Q: What surface does this 81-residue minibinder cover on its target, an EthD domain-containing protein from Sphingomonadales?

Target: MTVTVITLLKRREGMSREDFRDYYETSHRHIGEKVLSGYATRYVRRFLTPTDGVDQTCDADVVMEIDFPDEATRDACFAAMGDPETIAMIVEDEKKLFDRSRIRTFSVTEAVSDLPPVG

Starting binder: GVVLTEEQFQEALRDIDAMLEKYLDEVEAKQGKGYDKKAAVLKFFPMVKEFLQEKYGDANLFYSVFFNLLEIIYDKLKERQ

Predicted structure:
Amino acid sequence: MTVTVITLLKRREGMSREDFRDYYETSHRHIGEKVLSGYATRYVRRFLTPTDGVDQTCDADVVMEIDFPDEATRDACFAAMGDPETIAMIVEDEKKLFDRSRIRTFSVTEAVSDLPPVG
Amino acid sequence: GVVLTEEQFQEALRDIDAMLEKYLDEVEAKQGKGYDKKAAVLKFFPMVKEFLQEKYGDANLFYSVFFNLLEIIYDKLKERQ
Repeated sequence: MTVTVITLLKRREGMSREDFRDYYETSHRHIGEKVLSGYATRYVRRFLTPTDGVDQTCDADVVMEIDFPDEATRDACFAAMGDPETIAMIVEDEKKLFDRSRIRTFSVTEAVSDLPPVG
Repeated sequence: GVVLTEEQFQEALRDIDAMLEKYLDEVEAKQGKGYDKKAAVLKFFPMVKEFLQEKYGDANLFYSVFFNLLEIIYDKLKERQ
């Protein structure tokens, strides 16, 4: 059964949404891909733009999803991140783009409807 | 799963930081500063899970604090260089 981990992340102070997305996708994403390869089945960044045009300080700027095939694979991935060189790579880059006080990680219980095909 | 208040979350991080300090003092006293840091970190992860189970009743809070835990470990190891 797929195991999903959701992380809500806020851009650091002084960074625009556009610069945040560009840095994440040109630099930070590659670190994520390196660390998650061999473990995760999906690595998704959902960049958020408020539809009402109001920027709230408490809102996340990205919803990051990581899917694993099972709990054992998730646990192995998290254990592999315990390597000090890997830790340094992750933490040093996180400081360049995230407000670290607003990182929040969630486990997911998913409920899915069966809907008719479109069209 | 257990949901922590913001105050509880910050308290948990402070407690984990203190646990790491004590743990690394013990490792260094026993093995010197040349110890296997990867092995020490991997031994620390179950200690954090057990702490969260004991104090809050939910070892899965480990995944909620994981990225904060990486920063705590990074800072502590760098401080001790």

A: The binder's second and third helices cover a largely helical patch, where target Phe78, Met81, Ile87 and Val91 offer hydrophobic surface alongside charged Arg74, Glu92, Lys95 and Arg100. Every structure and outcome here is predicted, and none is measured. Swaps are always in the binder.

Q: Does lysine 37 to tyrosine, with phenylalanine 45 to leucine, leave the target bound more firmly?

A: No, less firmly, by prediction. In the second helix, the new tyrosine rests against target Pro84, but the leucine only grazes target Ala79 and Gly82, which the phenylalanine covers. That loss may outweigh the gain. The starting sequence remains the working design.

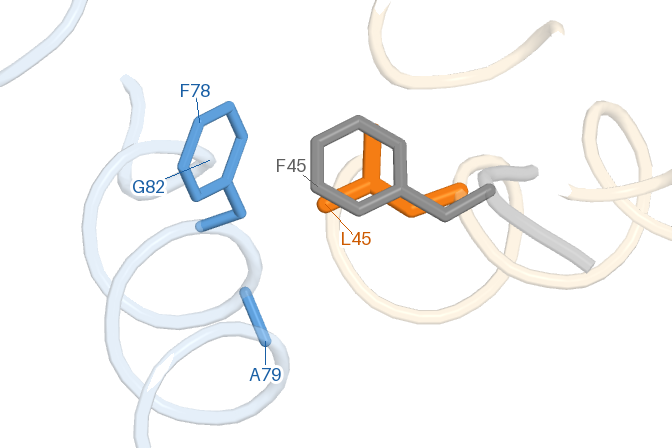
Phenylalanine 45 to leucine near target Ala79 and Gly82, with the old side chain gray, the new orange and target residues blue. These views use one predicted model apiece and draw its polar contacts as dashes; the discussion ignores those that don't recur across predictions.

Q: I only have budget for improvements. Does serine 64 to glutamate, with tyrosine 74 to histidine, qualify?

A: It qualifies; predicted binding goes up. In the third helix, the glutamate settles against target Thr105, which serine hardly reaches. The histidine keeps tyrosine's contacts with target Ala88, Val91 and Glu92, hydrogen bond included, and binder Lys78 gains a salt bridge to that Glu92. Both swaps carry forward, their contributions unseparated.

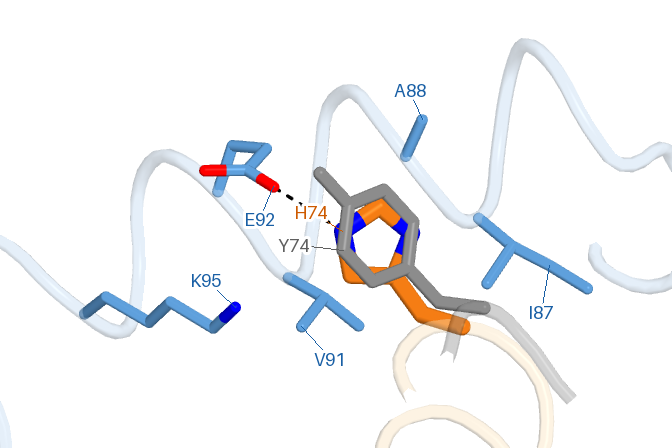
Tyrosine 74 to histidine near target Ala88, Val91 and Glu92.

Q: Is binding diminished by glutamate 64 to arginine with aspartate 75 to tyrosine?

A: Yes, diminished in the model. The arginine leaves target Thr105 and brings positive charge near target Arg104. The tyrosine contacts target Val91 and hydrogen-bonds to Lys95, but forfeits aspartate's salt bridge to target Arg100. Poorer charge matching is a plausible cause.

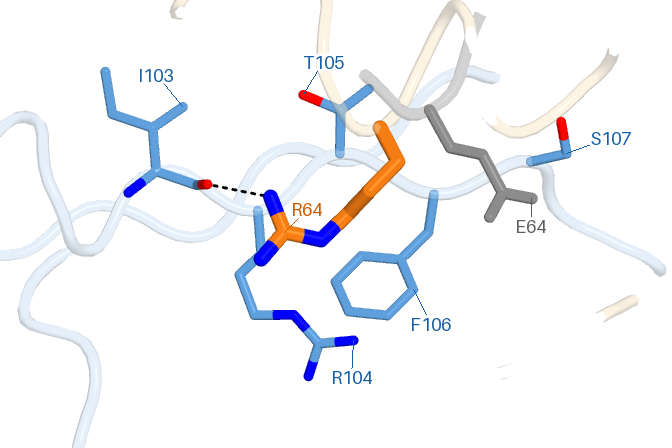
Glutamate 64 to arginine near target Arg104 and Thr105.

Q: What is the net effect of asparagine 60 to lysine?

A: No net effect is predicted. Neither side chain makes lasting contact with the target, and the asparagine stays.

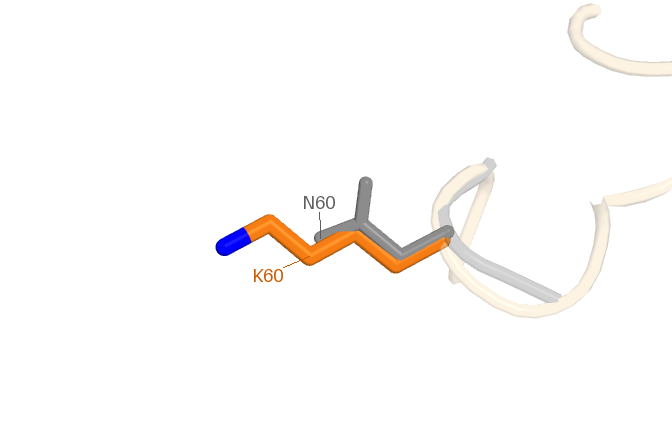
Asparagine 60 to lysine, with no target residue close enough to draw.

Q: True or false: valine 41 to leucine, with phenylalanine 45 to isoleucine, would outperform the working design.

A: False, it is expected to underperform. Position 41 shifts from target Gly82 to Pro84, and the isoleucine only brushes Gly82. Glycine leaves backbone exposed, which a broad ring may cover better.

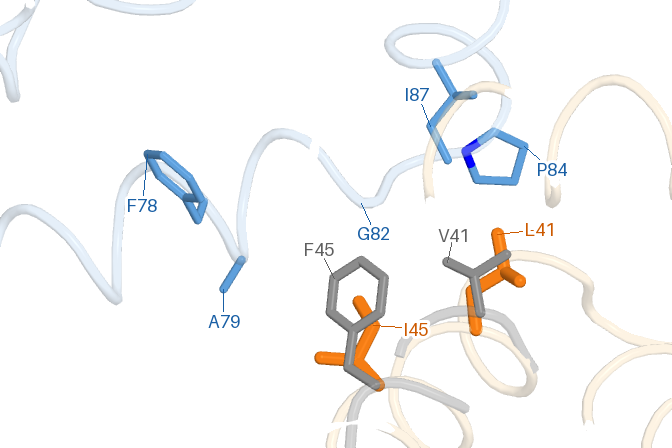
Valine 41 to leucine and phenylalanine 45 to isoleucine near target Gly82 and Pro84.

Q: Rate phenylalanine 9 to tyrosine with phenylalanine 66 to tryptophan: helps, hurts, or neutral?

A: It hurts predicted binding. Position 9, in the first helix, loses its contact with target Arg104. The tryptophan meets the same target Phe78 and Met81 as before, so its extra bulk finds no new partner.

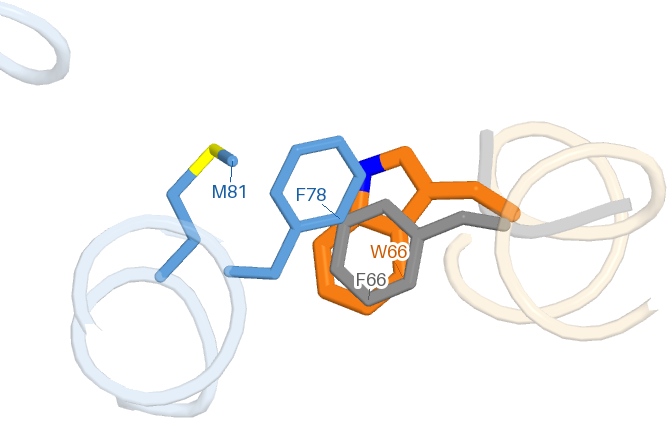
Phenylalanine 66 to tryptophan near target Phe78 and Met81.

Q: I'm curious whether phenylalanine 66 to tyrosine, with phenylalanine 67 to serine, holds the target more firmly.

A: No, the modelled hold is weaker. The tyrosine keeps its packing and adds a hydrogen bond to target Phe78's backbone, but serine gives up the ring's packing against target Met81 and Thr105. Lost hydrophobic coverage may be the greater effect.

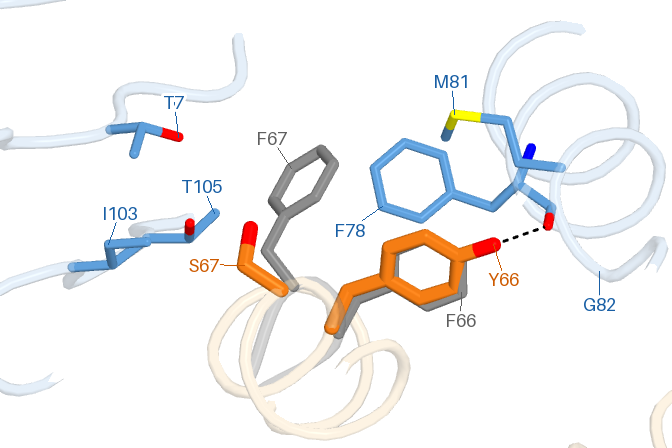
Phenylalanine 66 to tyrosine and phenylalanine 67 to serine near target Phe78, Met81 and Thr105.

Q: Does tyrosine 63 to glutamate qualify as an improvement?

A: It does; computed binding rises. This third-helix position still lies against target Arg74 and Phe78, but trades a hydrogen bond to target Asp75 for a salt bridge with Arg74. That pairing apparently outweighs repulsion from Asp75. The glutamate joins the working design.

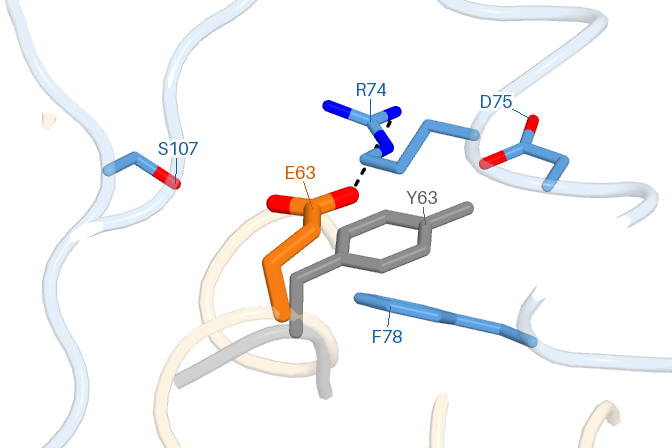
Tyrosine 63 to glutamate near target Arg74, Asp75 and Phe78.

Q: Does glutamate 63 to aspartate, with phenylalanine 66 to aspartate, diminish binding?

A: Yes, the predicted drop is large. The shorter acid at 63 loses the bridge to target Arg74, and position 66 lets go of target Phe78 and Met81, nonpolar partners ill suited to a charge. Either loss could dominate.

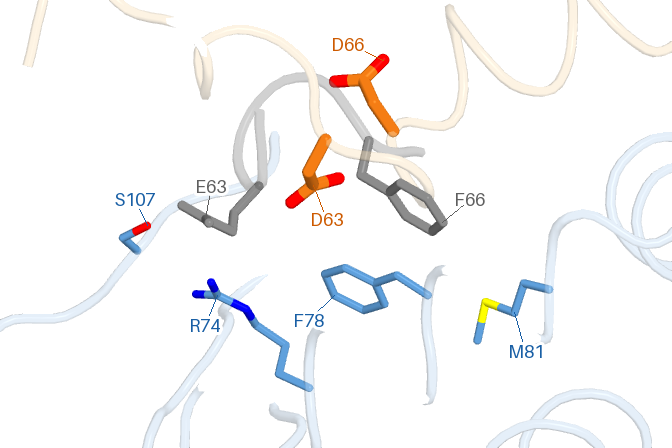
Glutamate 63 to aspartate and phenylalanine 66 to aspartate near target Arg74, Phe78 and Met81.

Q: What is the net effect of phenylalanine 9 to glutamine with lysine 38 to threonine?

A: A large net loss in predicted binding. The glutamine scarcely reaches target Arg104, and binder Glu6 loses its salt bridge there. In the second helix, threonine hydrogen-bonds to target Asp83 but lacks lysine's packing against Asp83 and Pro84. Loosening two sites together may explain the size.

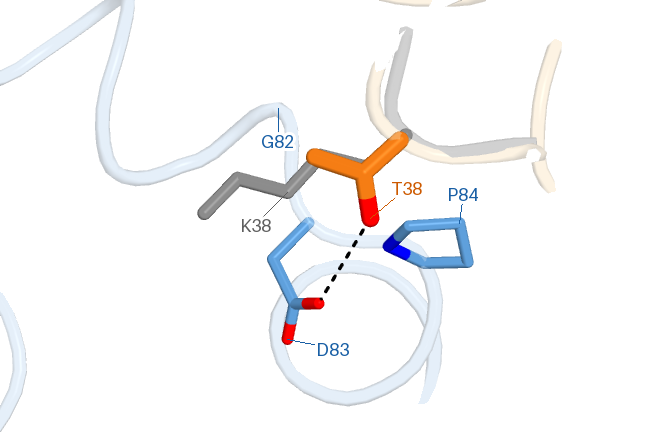
Lysine 38 to threonine near target Asp83 and Pro84.

Q: True or false: glutamate 63 to isoleucine, with glutamate 71 to tryptophan, would beat the working design.

A: True, by prediction. The isoleucine loses the salt bridge but keeps target Arg74 and Phe78 and adds Val5. The tryptophan gives up a bridge to target Arg100, yet still covers Val91, Arg100 and Ile103 and adds Glu94 and Lys95. It also replaces a like charge beside target Glu94 with a hydrogen bond. Broader packing and less repulsion probably help, and both swaps carry forward.

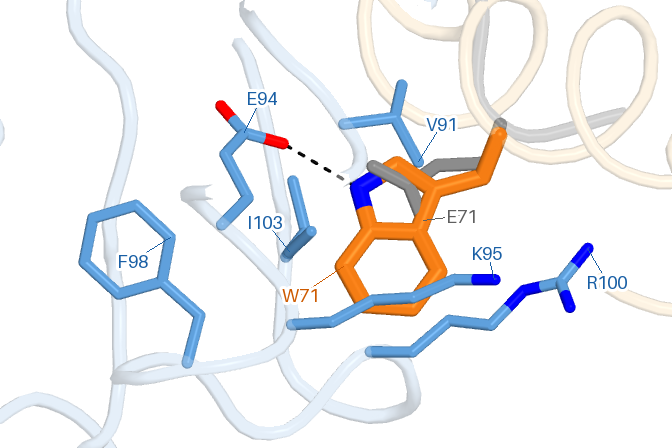
Glutamate 71 to tryptophan near target Val91, Glu94, Lys95 and Arg100.

Q: How does lysine 38 to histidine, with glutamate 64 to tyrosine, rate?

A: It hurts in the model. The histidine retains target Asp83 and Pro84, while position 64 moves from target Thr105 to Phe106 and Ser107. These contacts don't clearly explain the decline.

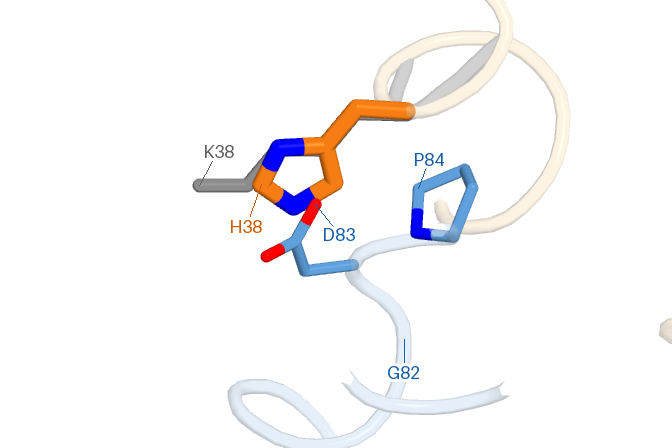
Lysine 38 to histidine near target Asp83 and Pro84.

Q: Is the target held more firmly after glutamine 10 to leucine with phenylalanine 67 to leucine?

A: No, less firmly, the prediction says. Position 10 loses a marginal contact with target Arg104, and position 67 shifts from target Thr105 to Ile103. Leucine may fill the space beside that strand less well than phenylalanine.

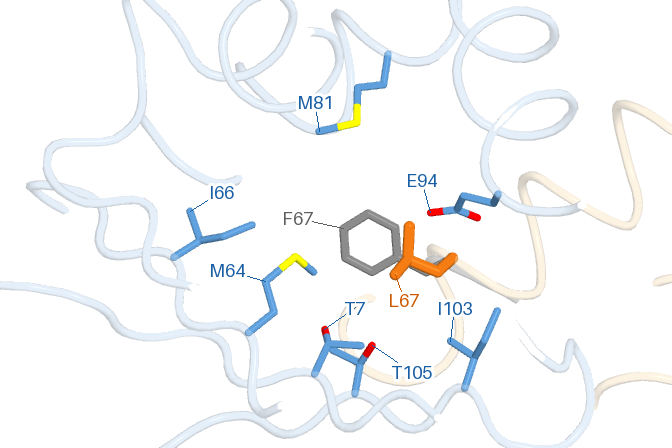
Phenylalanine 67 to leucine near target Ile103 and Thr105.

Q: Does isoleucine 72 to leucine earn a place in my budget?

A: It doesn't; predicted binding is flat. Both similar side chains merely skim target Arg100, and isoleucine stays.

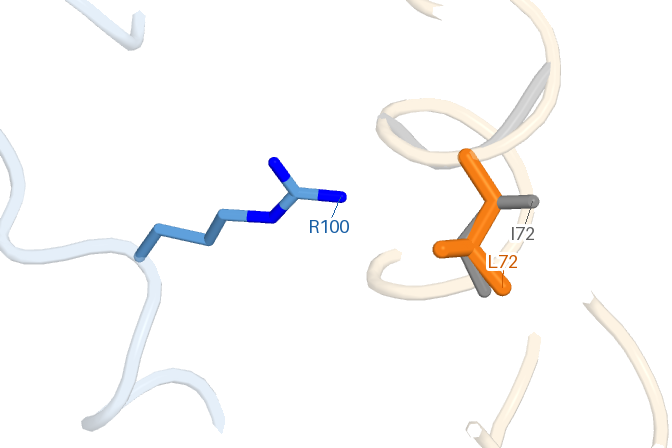
Isoleucine 72 to leucine near target Arg100.

Q: Is binding diminished by lysine 38 to leucine with tryptophan 71 to asparagine?

A: No, it is computed to be about the same. The leucine preserves packing against target Asp83 and Pro84. The asparagine covers less than tryptophan, but keeps target Val91 and hydrogen-bonds to Glu94 and Arg100, which may compensate. The working design is unchanged.

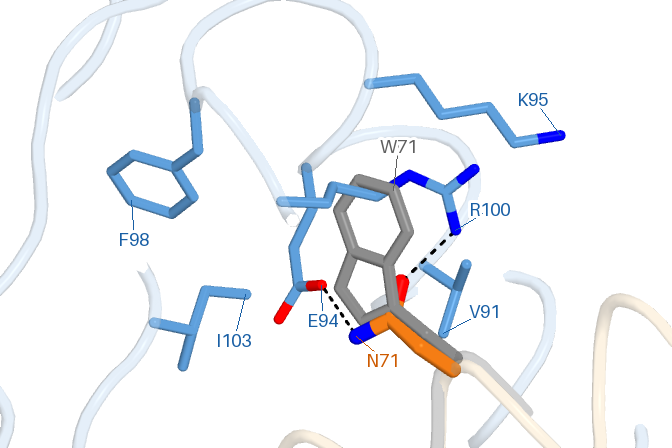
Tryptophan 71 to asparagine near target Val91, Glu94 and Arg100.

Q: What is the net result of phenylalanine 67 to aspartate with leucine 70 to tryptophan?

A: A large loss in expected binding. The aspartate leaves target Thr105 for Ile103 and sits near Glu94, where repulsion is likely. The tryptophan extends from target Ile87 to Met81 and Ile90, but binder Ile73 loses its contact with Ile87. This step cannot apportion the blame.

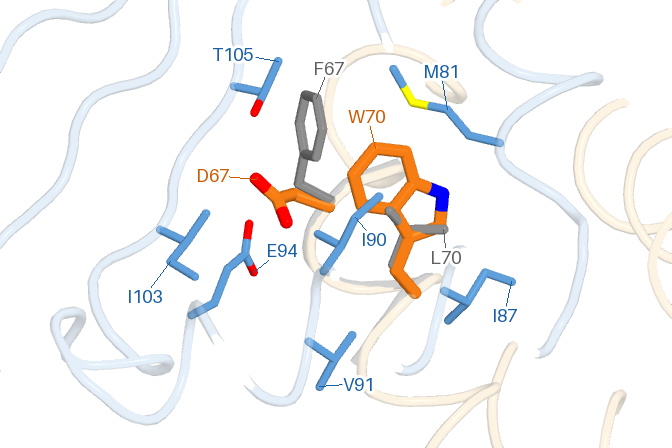
Phenylalanine 67 to aspartate and leucine 70 to tryptophan near target Met81, Ile87 and Glu94.

Q: True or false: phenylalanine 67 to tyrosine, with tryptophan 71 to phenylalanine, would outperform the working design.

A: False, it is predicted to underperform. Position 67 moves from target Thr105 to Thr7. Phenylalanine at 71 touches the same residues as tryptophan but cannot donate the hydrogen bond to target Glu94, a possible cost.

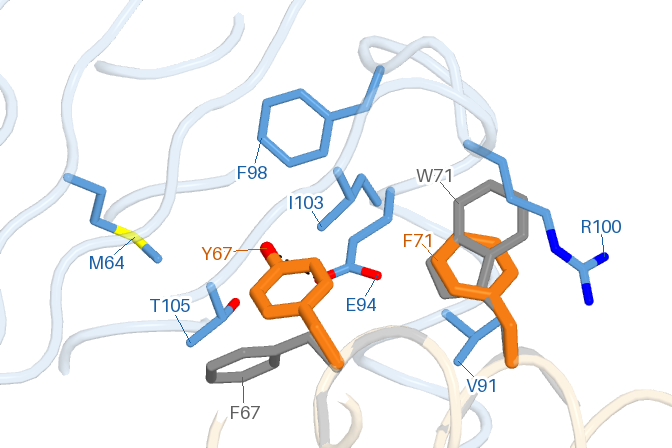
Phenylalanine 67 to tyrosine and tryptophan 71 to phenylalanine near target Glu94, Arg100 and Thr105.

Q: Rate phenylalanine 9 to histidine with phenylalanine 66 to leucine: helps, hurts, or neutral?

A: It hurts modelled binding. The histidine still rests on target Arg104, but the leucine keeps only target Phe78 and loses Met81, perhaps because it is too small to span both.

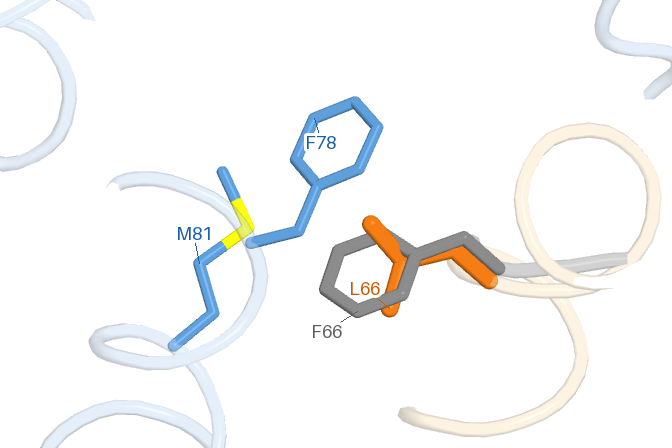
Phenylalanine 66 to leucine near target Phe78 and Met81.

Q: Which design is best overall?

A: The one carrying tyrosine 63 to isoleucine, serine 64 to glutamate, glutamate 71 to tryptophan and tyrosine 74 to histidine. It is predicted to bind far better than the start, with a confidently modelled interface.

Its sequence: GVVLTEEQFQEALRDIDAMLEKYLDEVEAKQGKGYDKKAAVLKFFPMVKEFLQEKYGDANLFIEVFFNLLWIIHDKLKERQ

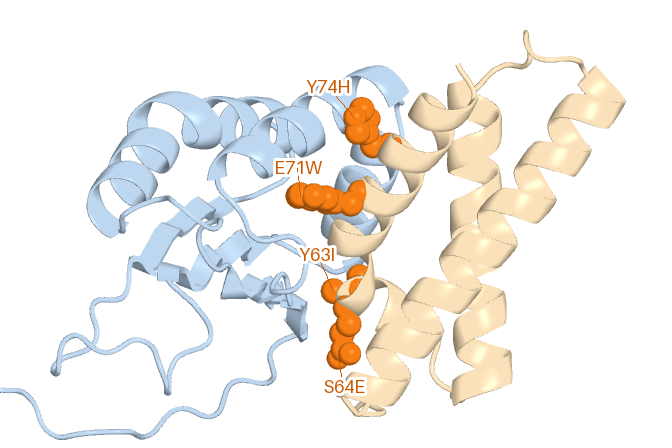
The final complex, with the target pale blue, the binder pale orange and side chains that differ from the start as orange spheres.

Q: What does this target want from a binder?

A: The predictions favor a third helix that carries most of the interface, with binder Phe66 across target Phe78 and Met81, and binder Phe67 and Glu64 against target Thr105. Position 63 suits either a glutamate paired with target Arg74 or, alongside binder Trp71, an isoleucine. Position 71 seems to prefer a hydrogen-bond donor for target Glu94. Binder His74, Asp75 and Lys78 supply polar partners for target Glu92, Lys95 and Arg100.

On the other helices, they favor binder Phe9 against target Arg104, binder Phe45 over target Gly82, and lysine or possibly leucine at 38. They discourage acids at 66 and 67, arginine at 64, and replacing any of those four phenylalanines, though each of these warnings rests on paired swaps.